Mutating a minibinder for an AsnC/Lrp ligand-binding domain

The target is a transcription regulator AsnC/Lrp ligand binding domain-containing protein from the Terrabacteria group.

Target sequence: MRATSRGPDSSPPNSLAMAEAAYLLIALDRSTPMAVAREVRKVPGVVDAHVTMGDFDVIALVEHVETKGFPTVAAAVQRIEGVSKVVTCVVVNP
Starting minibinder sequence: MKKAVTLTPDGKLLVFVMAEDGKVVIVEAESKKEEAAALKYAEKLASMSREELKKLLGESGKKELEFEGIKFLVILAEANS

Predicted starting complex, target first:
């Protein structure tokens, strides 16, 4: 019974890699970045979020089992009060 | 180019630079003291082509590199919709 040693053990080819990663760059139309960061952390898939300086106000690290899940996370973040823009930055070869 | 800078809870600095063509360069420094150099490096890297960045970072898209005598962790990402 060695068929498992090659196929099942390696699982499906890794078009669906475990733990894809992205950063969300989040702009606000009002200045409540601490409160927004807290709400962003509650969104499923968000590992952490931090207040930023510069052209964005909050960044979030997102992990998901597949890349096509990132738009769903970004949409949830976009619905948070005060969020005006979300840019999804998919990490290359995480 | 759009930019963002933050300090993580452990005191490290993250610098994000997004080029108009969607490249995003993330540079991590050991402290806020390296902010100017980190920004300069991130802008330089964001100006490079994807081909040049691939040669520099290798297959991982993530590498510790040295710029002006300072070590930075460099991460490549793609900004997309």
């Amino acid at each position: 019974m060695r068929a498992t040693s090659r196929g099942p053990d390696s699982s499906p080819p890794n078009s669906l890699a475990m733990a894809e990663a992205a950063y969300l760059l989040i702009a606000l139309d009002r200045s409540t970045p601490m409160a927004v960061a807290r709400e962003v952390r509650k969104v499923p898939g968000v590992v952490d979020a931090h207040v930023t300086m510069g052209d964005f106000d909050v960044i979030a690290l997102v992990e998901h089992v597949e890349t096509k899940g990132f738009p769903t996370v970004a949409a949830a973040v976009q619905r948070i009060e005060g969020v005006s823009k979300v840019v999804t930055c998919v990490v290359v070869n995480p | 180019m759009k930019k963002a800078v933050t300090l993580t809870p452990d005191g490290k600095l993250l610098v994000f630079v997004m080029a108009e063509d969607g490249k995003v360069v993330i540079v991590e420094a050991e402290s806020k003291k390296e902010e100017a150099a980190a920004l300069k490096y991130a802008e330089k890297l964001a100006s490079m082509s994807r081909e040049e960045l691939k040669k520099l970072l290798g297959e991982s898209g993530k590498k510790e590199l040295e710029f002006e005598g300072i070590k930075f962790l460099v991460i490549l990402a793609e900004a997309n919709s």

Every structure here is a computed model, and every effect on binding is a calculated estimate of interface quality, not a laboratory result.

1. Problem: In the starting design, binder Ala77 sits on strand 5 against target Cys89, while Met1, in the leading loop, only grazes target Asp55. What happens with methionine 1 to glutamate and alanine 77 to phenylalanine together?
Solution: Predicted affinity falls sharply, and the starting design stays the best. The model finds no settled placement for this mutant, so its new contacts cannot be read. A large aromatic ring may be too bulky for position 77, but the two mutations came together and neither can be blamed alone.

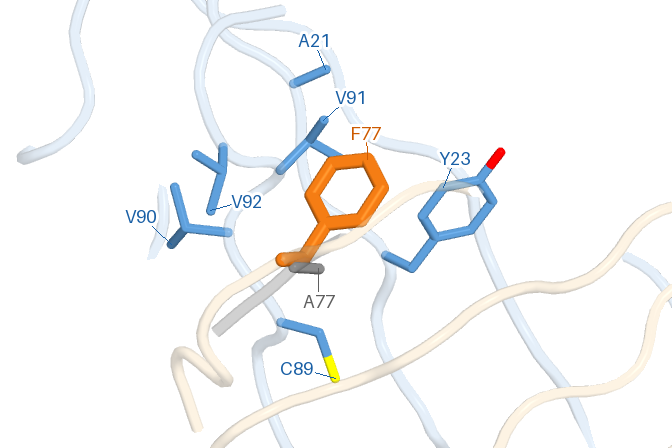
Alanine 77 to phenylalanine near target Tyr23, Cys89 and Val91, with the mutant laid onto the earlier pose; old side chain gray, new one orange, target residues blue. Dashes in these pictures mark polar contacts in a single prediction; the text counts only contacts that most of the models share.

2. Problem: Binder Thr6, on strand 1, uses its side chain to hydrogen-bond the backbone of target Val51 and also rests on target Thr52 and Ile59. What does threonine 6 to valine do?
Solution: The modelled interface improves by a large margin, and Val6 is carried forward. The hydrogen bond is gone, but valine touches target His50, Thr52 and Ile59. A likely reason is that a fully nonpolar side chain suits the neighborhood of Ile59 better than a hydroxyl does.

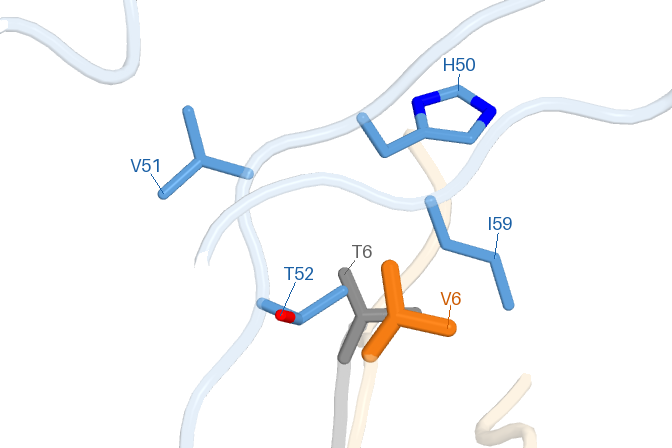
Threonine 6 to valine, with target His50, Val51, Thr52 and Ile59.

3. Problem: Ala77 still lies against target Cys89. How does alanine 77 to tyrosine fare as a single mutation?
Solution: It fares far worse in the prediction, so Ala77 remains. Tyr77 actually touches more of the target: Tyr23, Cys89, Val90 and Val91. More contact does not mean a better fit, and the probable trouble is the size of the side chain in a place that held a very small one.

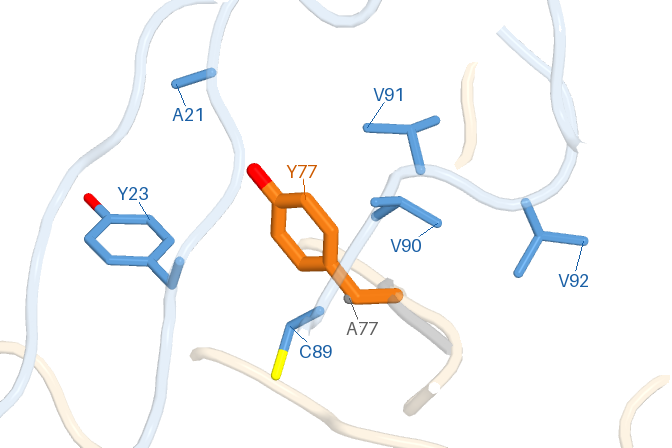
Alanine 77 to tyrosine near target Tyr23, Cys89, Val90 and Val91, with the old binder laid onto the new pose.

4. Problem: Binder Phe16, on strand 2, covers target Tyr23, Leu25 and Ile59. Glu78, on strand 5, pairs backbone to backbone with target Val90. What follows from phenylalanine 16 to isoleucine with glutamate 78 to methionine?
Solution: Predicted affinity drops steeply, and neither mutation is kept. Met78 holds the backbone pairing and adds contact with target Val92, while Ile16 keeps Leu25 and Ile59 but loses Tyr23. That lost aromatic contact may matter, though the pair cannot be separated here.

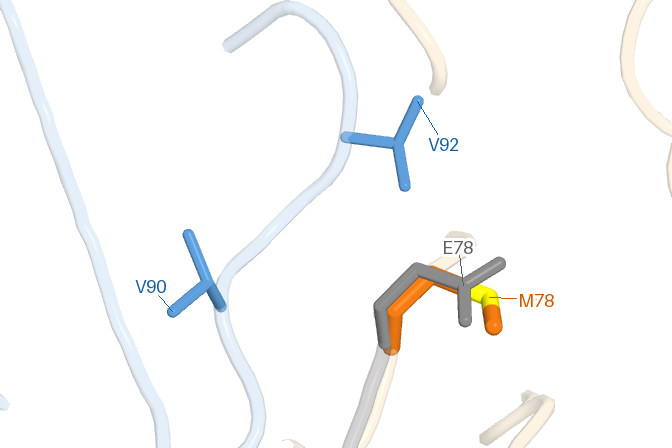
Glutamate 78 to methionine, with target Val90 and Val92.

5. Problem: Phe16 again, this time alone: can phenylalanine 16 to leucine serve against target Tyr23, Leu25 and Ile59?
Solution: The modelled interface deteriorates, plainly but not drastically, and Phe16 stays. Leu16 reaches only Leu25. Leucine is nonpolar too, so what is missing is probably the breadth and aromatic character of the phenylalanine ring.

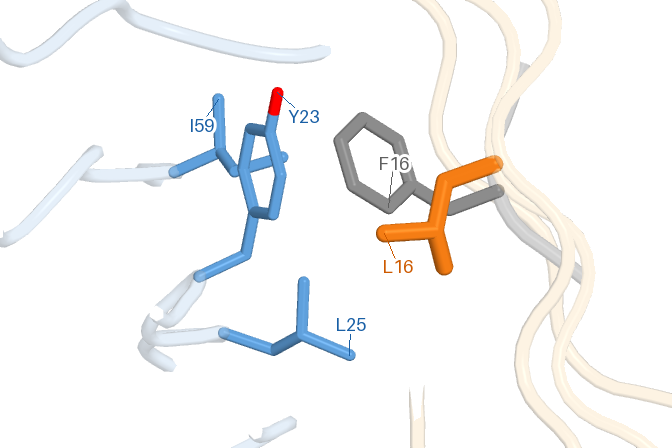
Phenylalanine 16 to leucine, with target Tyr23, Leu25 and Ile59.

6. Problem: Position 77 faces target Cys89 through a small alanine. What does a polar, longer side chain do there, with alanine 77 to glutamine?
Solution: A sharp fall in predicted affinity, leaving the best design so far unchanged. The model does not settle on a placement, so no new contacts can be described. Glutamine is both larger and more polar than alanine, and either trait could be unwelcome beside this largely nonpolar strand.

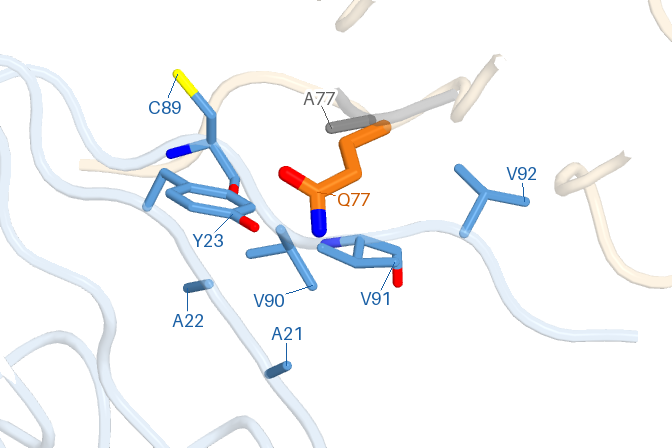
Alanine 77 to glutamine near target Cys89, Val90 and Val91, with the mutant laid onto the earlier pose.

7. Problem: Binder Ala4, on strand 1, rests on target Phe56. What changes with alanine 4 to arginine?
Solution: Much is lost: the mutant is predicted to bind far less well, and Ala4 is retained. Arg4 touches target Asp55 and Phe56, but the whole pose shifts, and binder Lys2 gives up its contacts with those same two residues. Arg4 also brings a positive charge close to target Lys85, a likely source of repulsion.

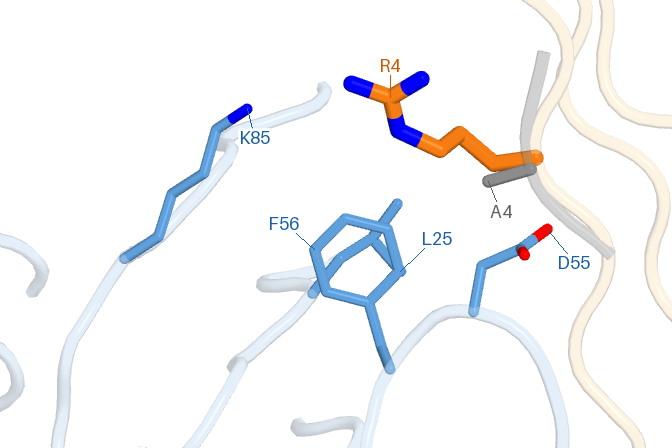
Alanine 4 to arginine near target Asp55, Phe56 and Lys85, with the old binder laid onto the new pose.

8. Problem: Binder Pro9, in the loop after strand 1, lies on target His50. Does proline 9 to histidine keep that footing?
Solution: It keeps the contact, yet the modelled interface deteriorates severely, and Pro9 stays. His9 still meets His50, but Lys2 no longer touches target Asp55 or Phe56. The contacts do not fully explain so large a drop; losing proline's rigidity in the loop may contribute.

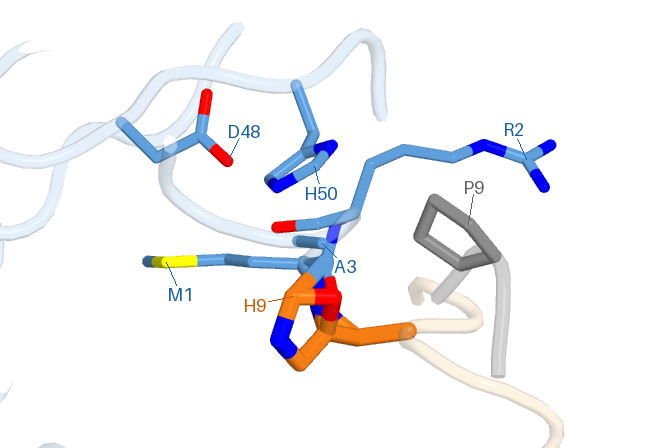
Proline 9 to histidine near target His50 and Asp48, with the old binder laid onto the new pose.

9. Problem: Binder Val24, on strand 3, sits against target Cys89. What does the slightly larger side chain of valine 24 to isoleucine do?
Solution: Predicted affinity falls sharply, so Val24 is kept. Ile24 makes the same contact with Cys89, and nothing in the contacts accounts for the result. Poor tolerance of the extra bulk is a possible reason, no more.

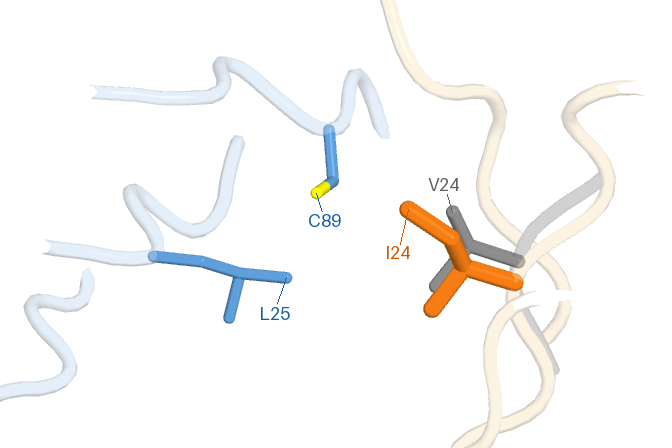
Valine 24 to isoleucine, with target Leu25 and Cys89.

10. Problem: Binder Gly61, in a loop, only brushes target Val92. What does a small polar side chain add, with glycine 61 to serine?
Solution: A clear gain: predicted affinity rises, and Ser61 joins Val6 in the best design so far. The new residue lightly touches target Val91, Val92 and Asn93. Those contacts are faint, so the slightly wider reach of serine is only a tentative explanation.

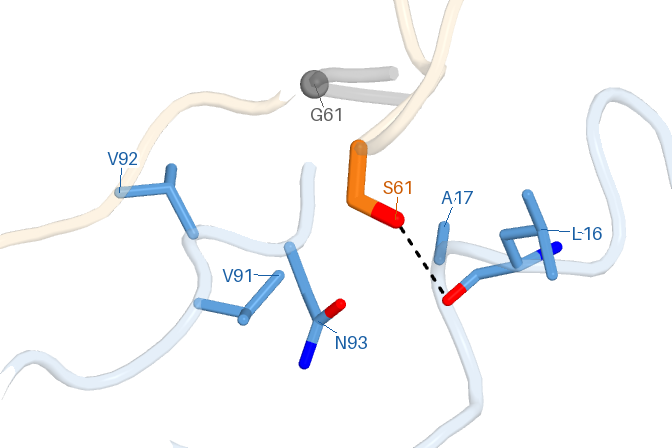
Glycine 61 to serine near target Val91, Val92 and Asn93, with the old binder laid onto the new pose.

11. Problem: Val6 now covers target His50, Thr52 and Ile59, and Glu59, in a loop, grazes target Pro94. How do valine 6 to tyrosine and glutamate 59 to tyrosine perform together?
Solution: Far worse, by the model's reckoning, and both are dropped. Tyr6 gains a hydrogen bond to His50 but loses Thr52, and binder Ala4 loses target Phe56. Tyr59 still only grazes Pro94. The larger ring at position 6 may crowd the strand, though the two mutations were not tested apart.

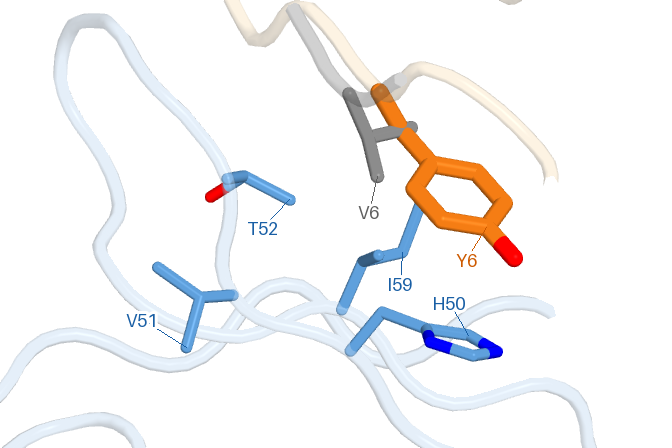
Valine 6 to tyrosine, with target His50, Val51, Thr52 and Ile59.

12. Problem: With Ser61 now in place, does phenylalanine 16 to leucine behave differently against target Tyr23, Leu25 and Ile59?
Solution: No. The modelled interface again deteriorates plainly, and Phe16 remains. Leu16 once more touches only Leu25. The repeat supports the same inference, that a broad aromatic side chain suits this patch.

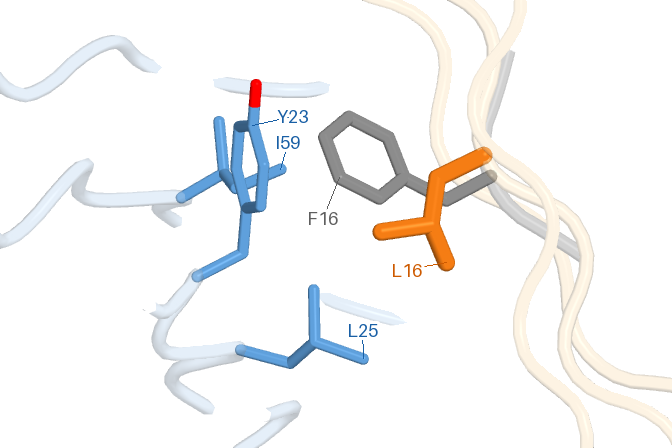
Phenylalanine 16 to leucine with Ser61 present, beside target Tyr23, Leu25 and Ile59.

13. Problem: Binder Lys2, in the leading loop, touches target Asp55 and Phe56 but sits near the like charge of target Lys85. What does reversing the charge do, with lysine 2 to glutamate?
Solution: Predicted affinity is essentially unchanged, and Lys2 stays. Glu2 keeps both contacts and forms a salt bridge with Lys85. Any benefit may be offset by placing a negative charge beside Asp55.

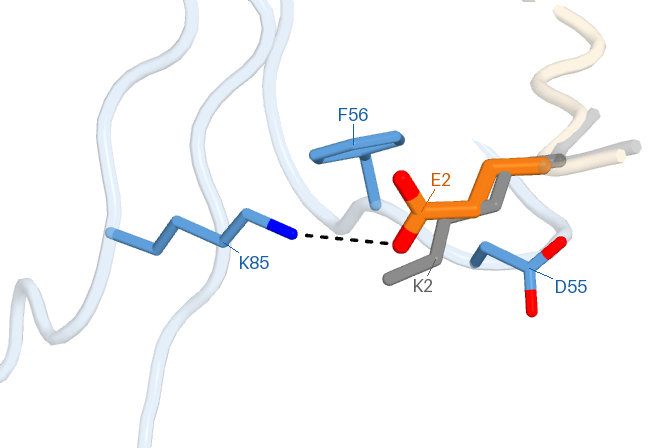
Lysine 2 to glutamate, with target Asp55, Phe56 and Lys85.

14. Problem: Next to Lys2, binder Lys3 begins strand 1 and hydrogen-bonds target Asp55 through its backbone. What do lysine 2 to glutamine and lysine 3 to threonine do together?
Solution: The mutant is predicted to bind less well, a plain loss, and both lysines are kept. Gln2 still touches Asp55 and Phe56, and Thr3 keeps the backbone bonds. The listed contacts do not explain the drop. Removing two positive charges near Asp55 may play a part, but the mutations cannot be told apart.

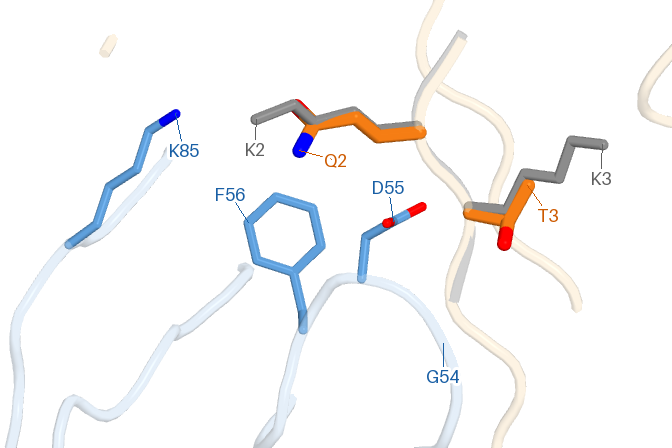
Lysine 2 to glutamine and lysine 3 to threonine, with target Gly54, Asp55, Phe56 and Lys85.

15. Problem: Binder Lys62, on strand 4, has no steady contact with the target. Does lysine 62 to serine matter at all?
Solution: It does in the model: predicted affinity falls plainly, and Lys62 stays. Ser62 touches nothing either. Elsewhere, contacts with target Asn93 and Pro94 appear while Ala4 loses Phe56, a mixed picture that leaves the result unexplained.

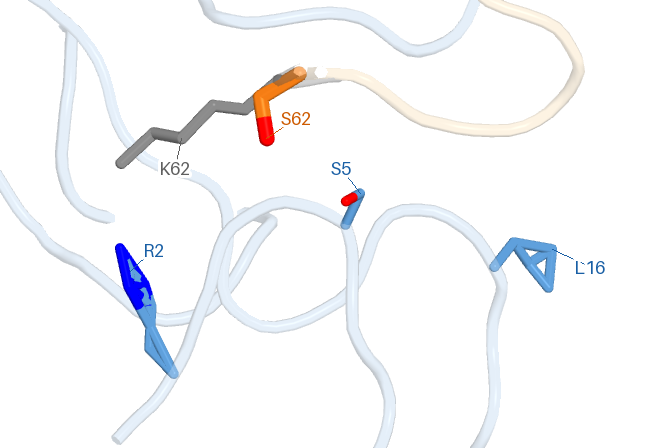
Lysine 62 to serine, with target Arg2, Ser5 and Leu16.

16. Problem: Alanine 77 to valine is a modest increase in size against target Cys89. Is it modest enough?
Solution: Apparently not, since the modelled interface deteriorates sharply and Ala77 holds its place. Val77 touches Cys89, Val90 and Val91, but neighboring Leu76 loses its backbone pairing with target Val92. Even this small increase in bulk seems to disturb the strand.

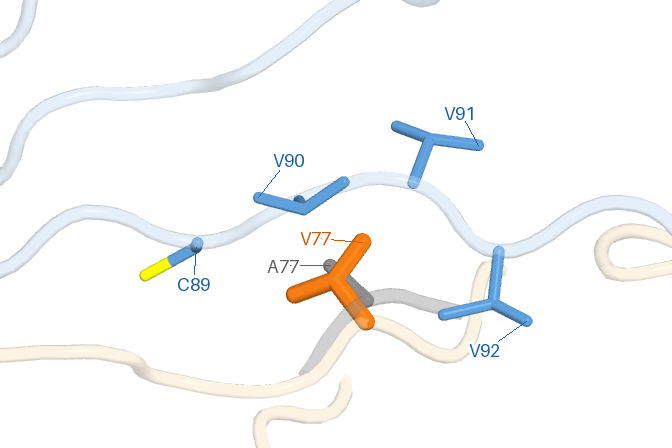
Alanine 77 to valine, with target Cys89, Val90, Val91 and Val92.

17. Problem: Lys3 bonds target Asp55 through its backbone, and Ser60, in a loop, skims target Pro94. What do lysine 3 to tyrosine and serine 60 to glutamine bring?
Solution: Nothing measurable in the prediction, which stays about level, so neither is adopted. Tyr3 keeps the backbone bonds and adds contact with target Gly54; Gln60 still skims Pro94. The kept backbone bonds probably help explain why so little changes.

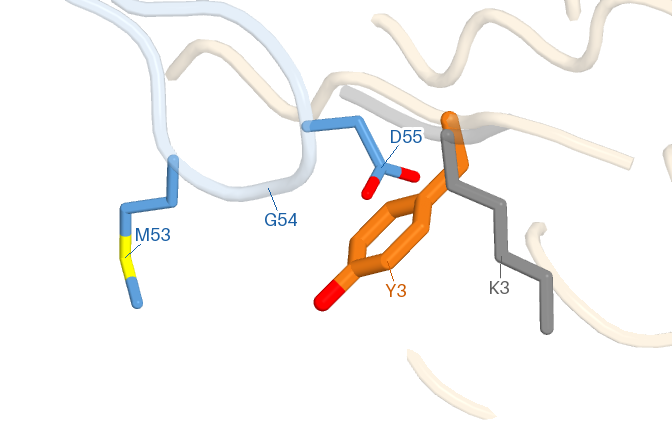
Lysine 3 to tyrosine, with target Met53, Gly54 and Asp55.

18. Problem: Val6 lies on target His50, Thr52 and Ile59, and Lys62 touches nothing steadily. What is the effect of valine 6 to isoleucine with lysine 62 to glutamate?
Solution: Predicted affinity falls a long way, and both are rejected. Ile6 keeps all three contacts, but Pro9 loses its hold on His50. Extra bulk at position 6 may be to blame, yet the change at position 62 could equally contribute.

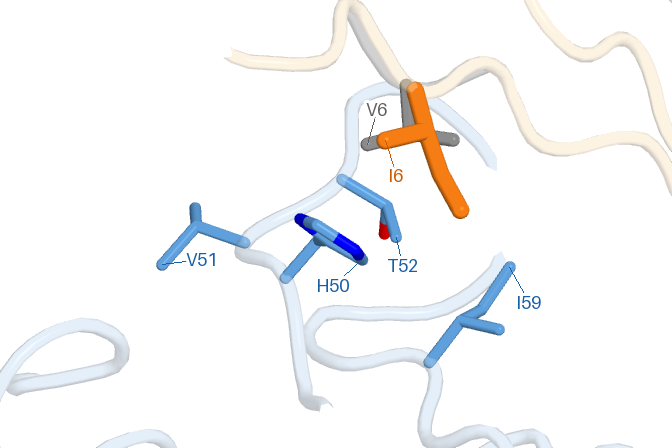
Valine 6 to isoleucine, with target His50, Val51, Thr52 and Ile59.

19. Problem: Lys2 touches target Asp55 and Phe56, while Leu76, on strand 5, pairs with and rests on target Val92. What happens with lysine 2 to proline and leucine 76 to tyrosine?
Solution: The modelled interface improves clearly, and both mutations are carried forward. Pro2 keeps only Asp55. Tyr76 holds the backbone pairing and extends over Val92, Asn93 and Pro94, while binder Leu53 and Lys54 gain contacts there too. The broad tyrosine ring plausibly helps, but the credit cannot be divided.

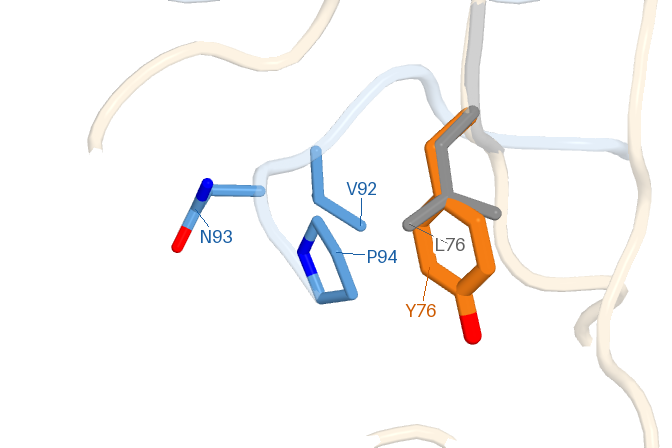
Leucine 76 to tyrosine, with target Val92, Asn93 and Pro94.

The best design overall carries lysine 2 to proline, threonine 6 to valine, glycine 61 to serine and leucine 76 to tyrosine. Its predicted affinity is far above that of the starting design, though whether it really binds is unknown.

Final minibinder sequence: MPKAVVLTPDGKLLVFVMAEDGKVVIVEAESKKEEAAALKYAEKLASMSREELKKLLGESSKKELEFEGIKFLVIYAEANS

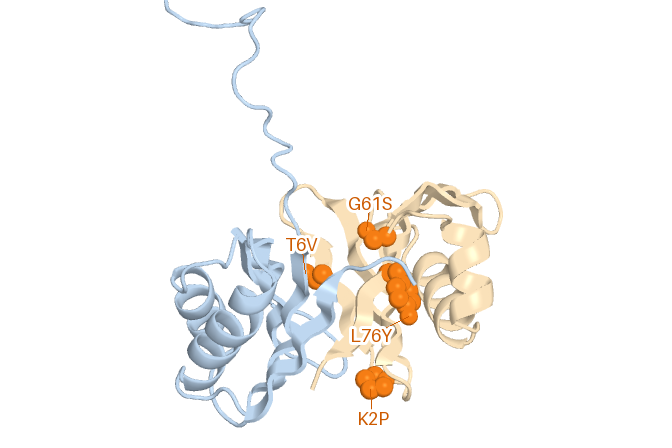
The whole final complex, target pale blue and binder pale orange, with the side chains that differ from the start shown as orange spheres.

What this target wants from a binder

The predictions favor a binder that lines up two strands with the target's edges. Strand 1 pairs through positions 3 and 5 with target Asp55 and Met53, and strand 5 through 76, 78 and 80 with Val92, Val90 and Thr88. Between them, position 16 favors a broad aromatic: leucine loses ground twice. Position 6 favors valine over threonine; isoleucine and tyrosine fail there, though only in company. Position 77 favors alanine, as every larger replacement falls sharply. Valine at 24 and proline at 9 are also best left alone, and arginine at 4 is best avoided near target Lys85. Around target Asn93 and Pro94, serine at 61 helps, and tyrosine at 76 looks promising, though it arrived with proline 2. Position 2 itself seems tolerant of charge reversal. Lysine 62 is worth keeping, for reasons the contacts do not show. Above all, more contacts do not guarantee a better predicted interface.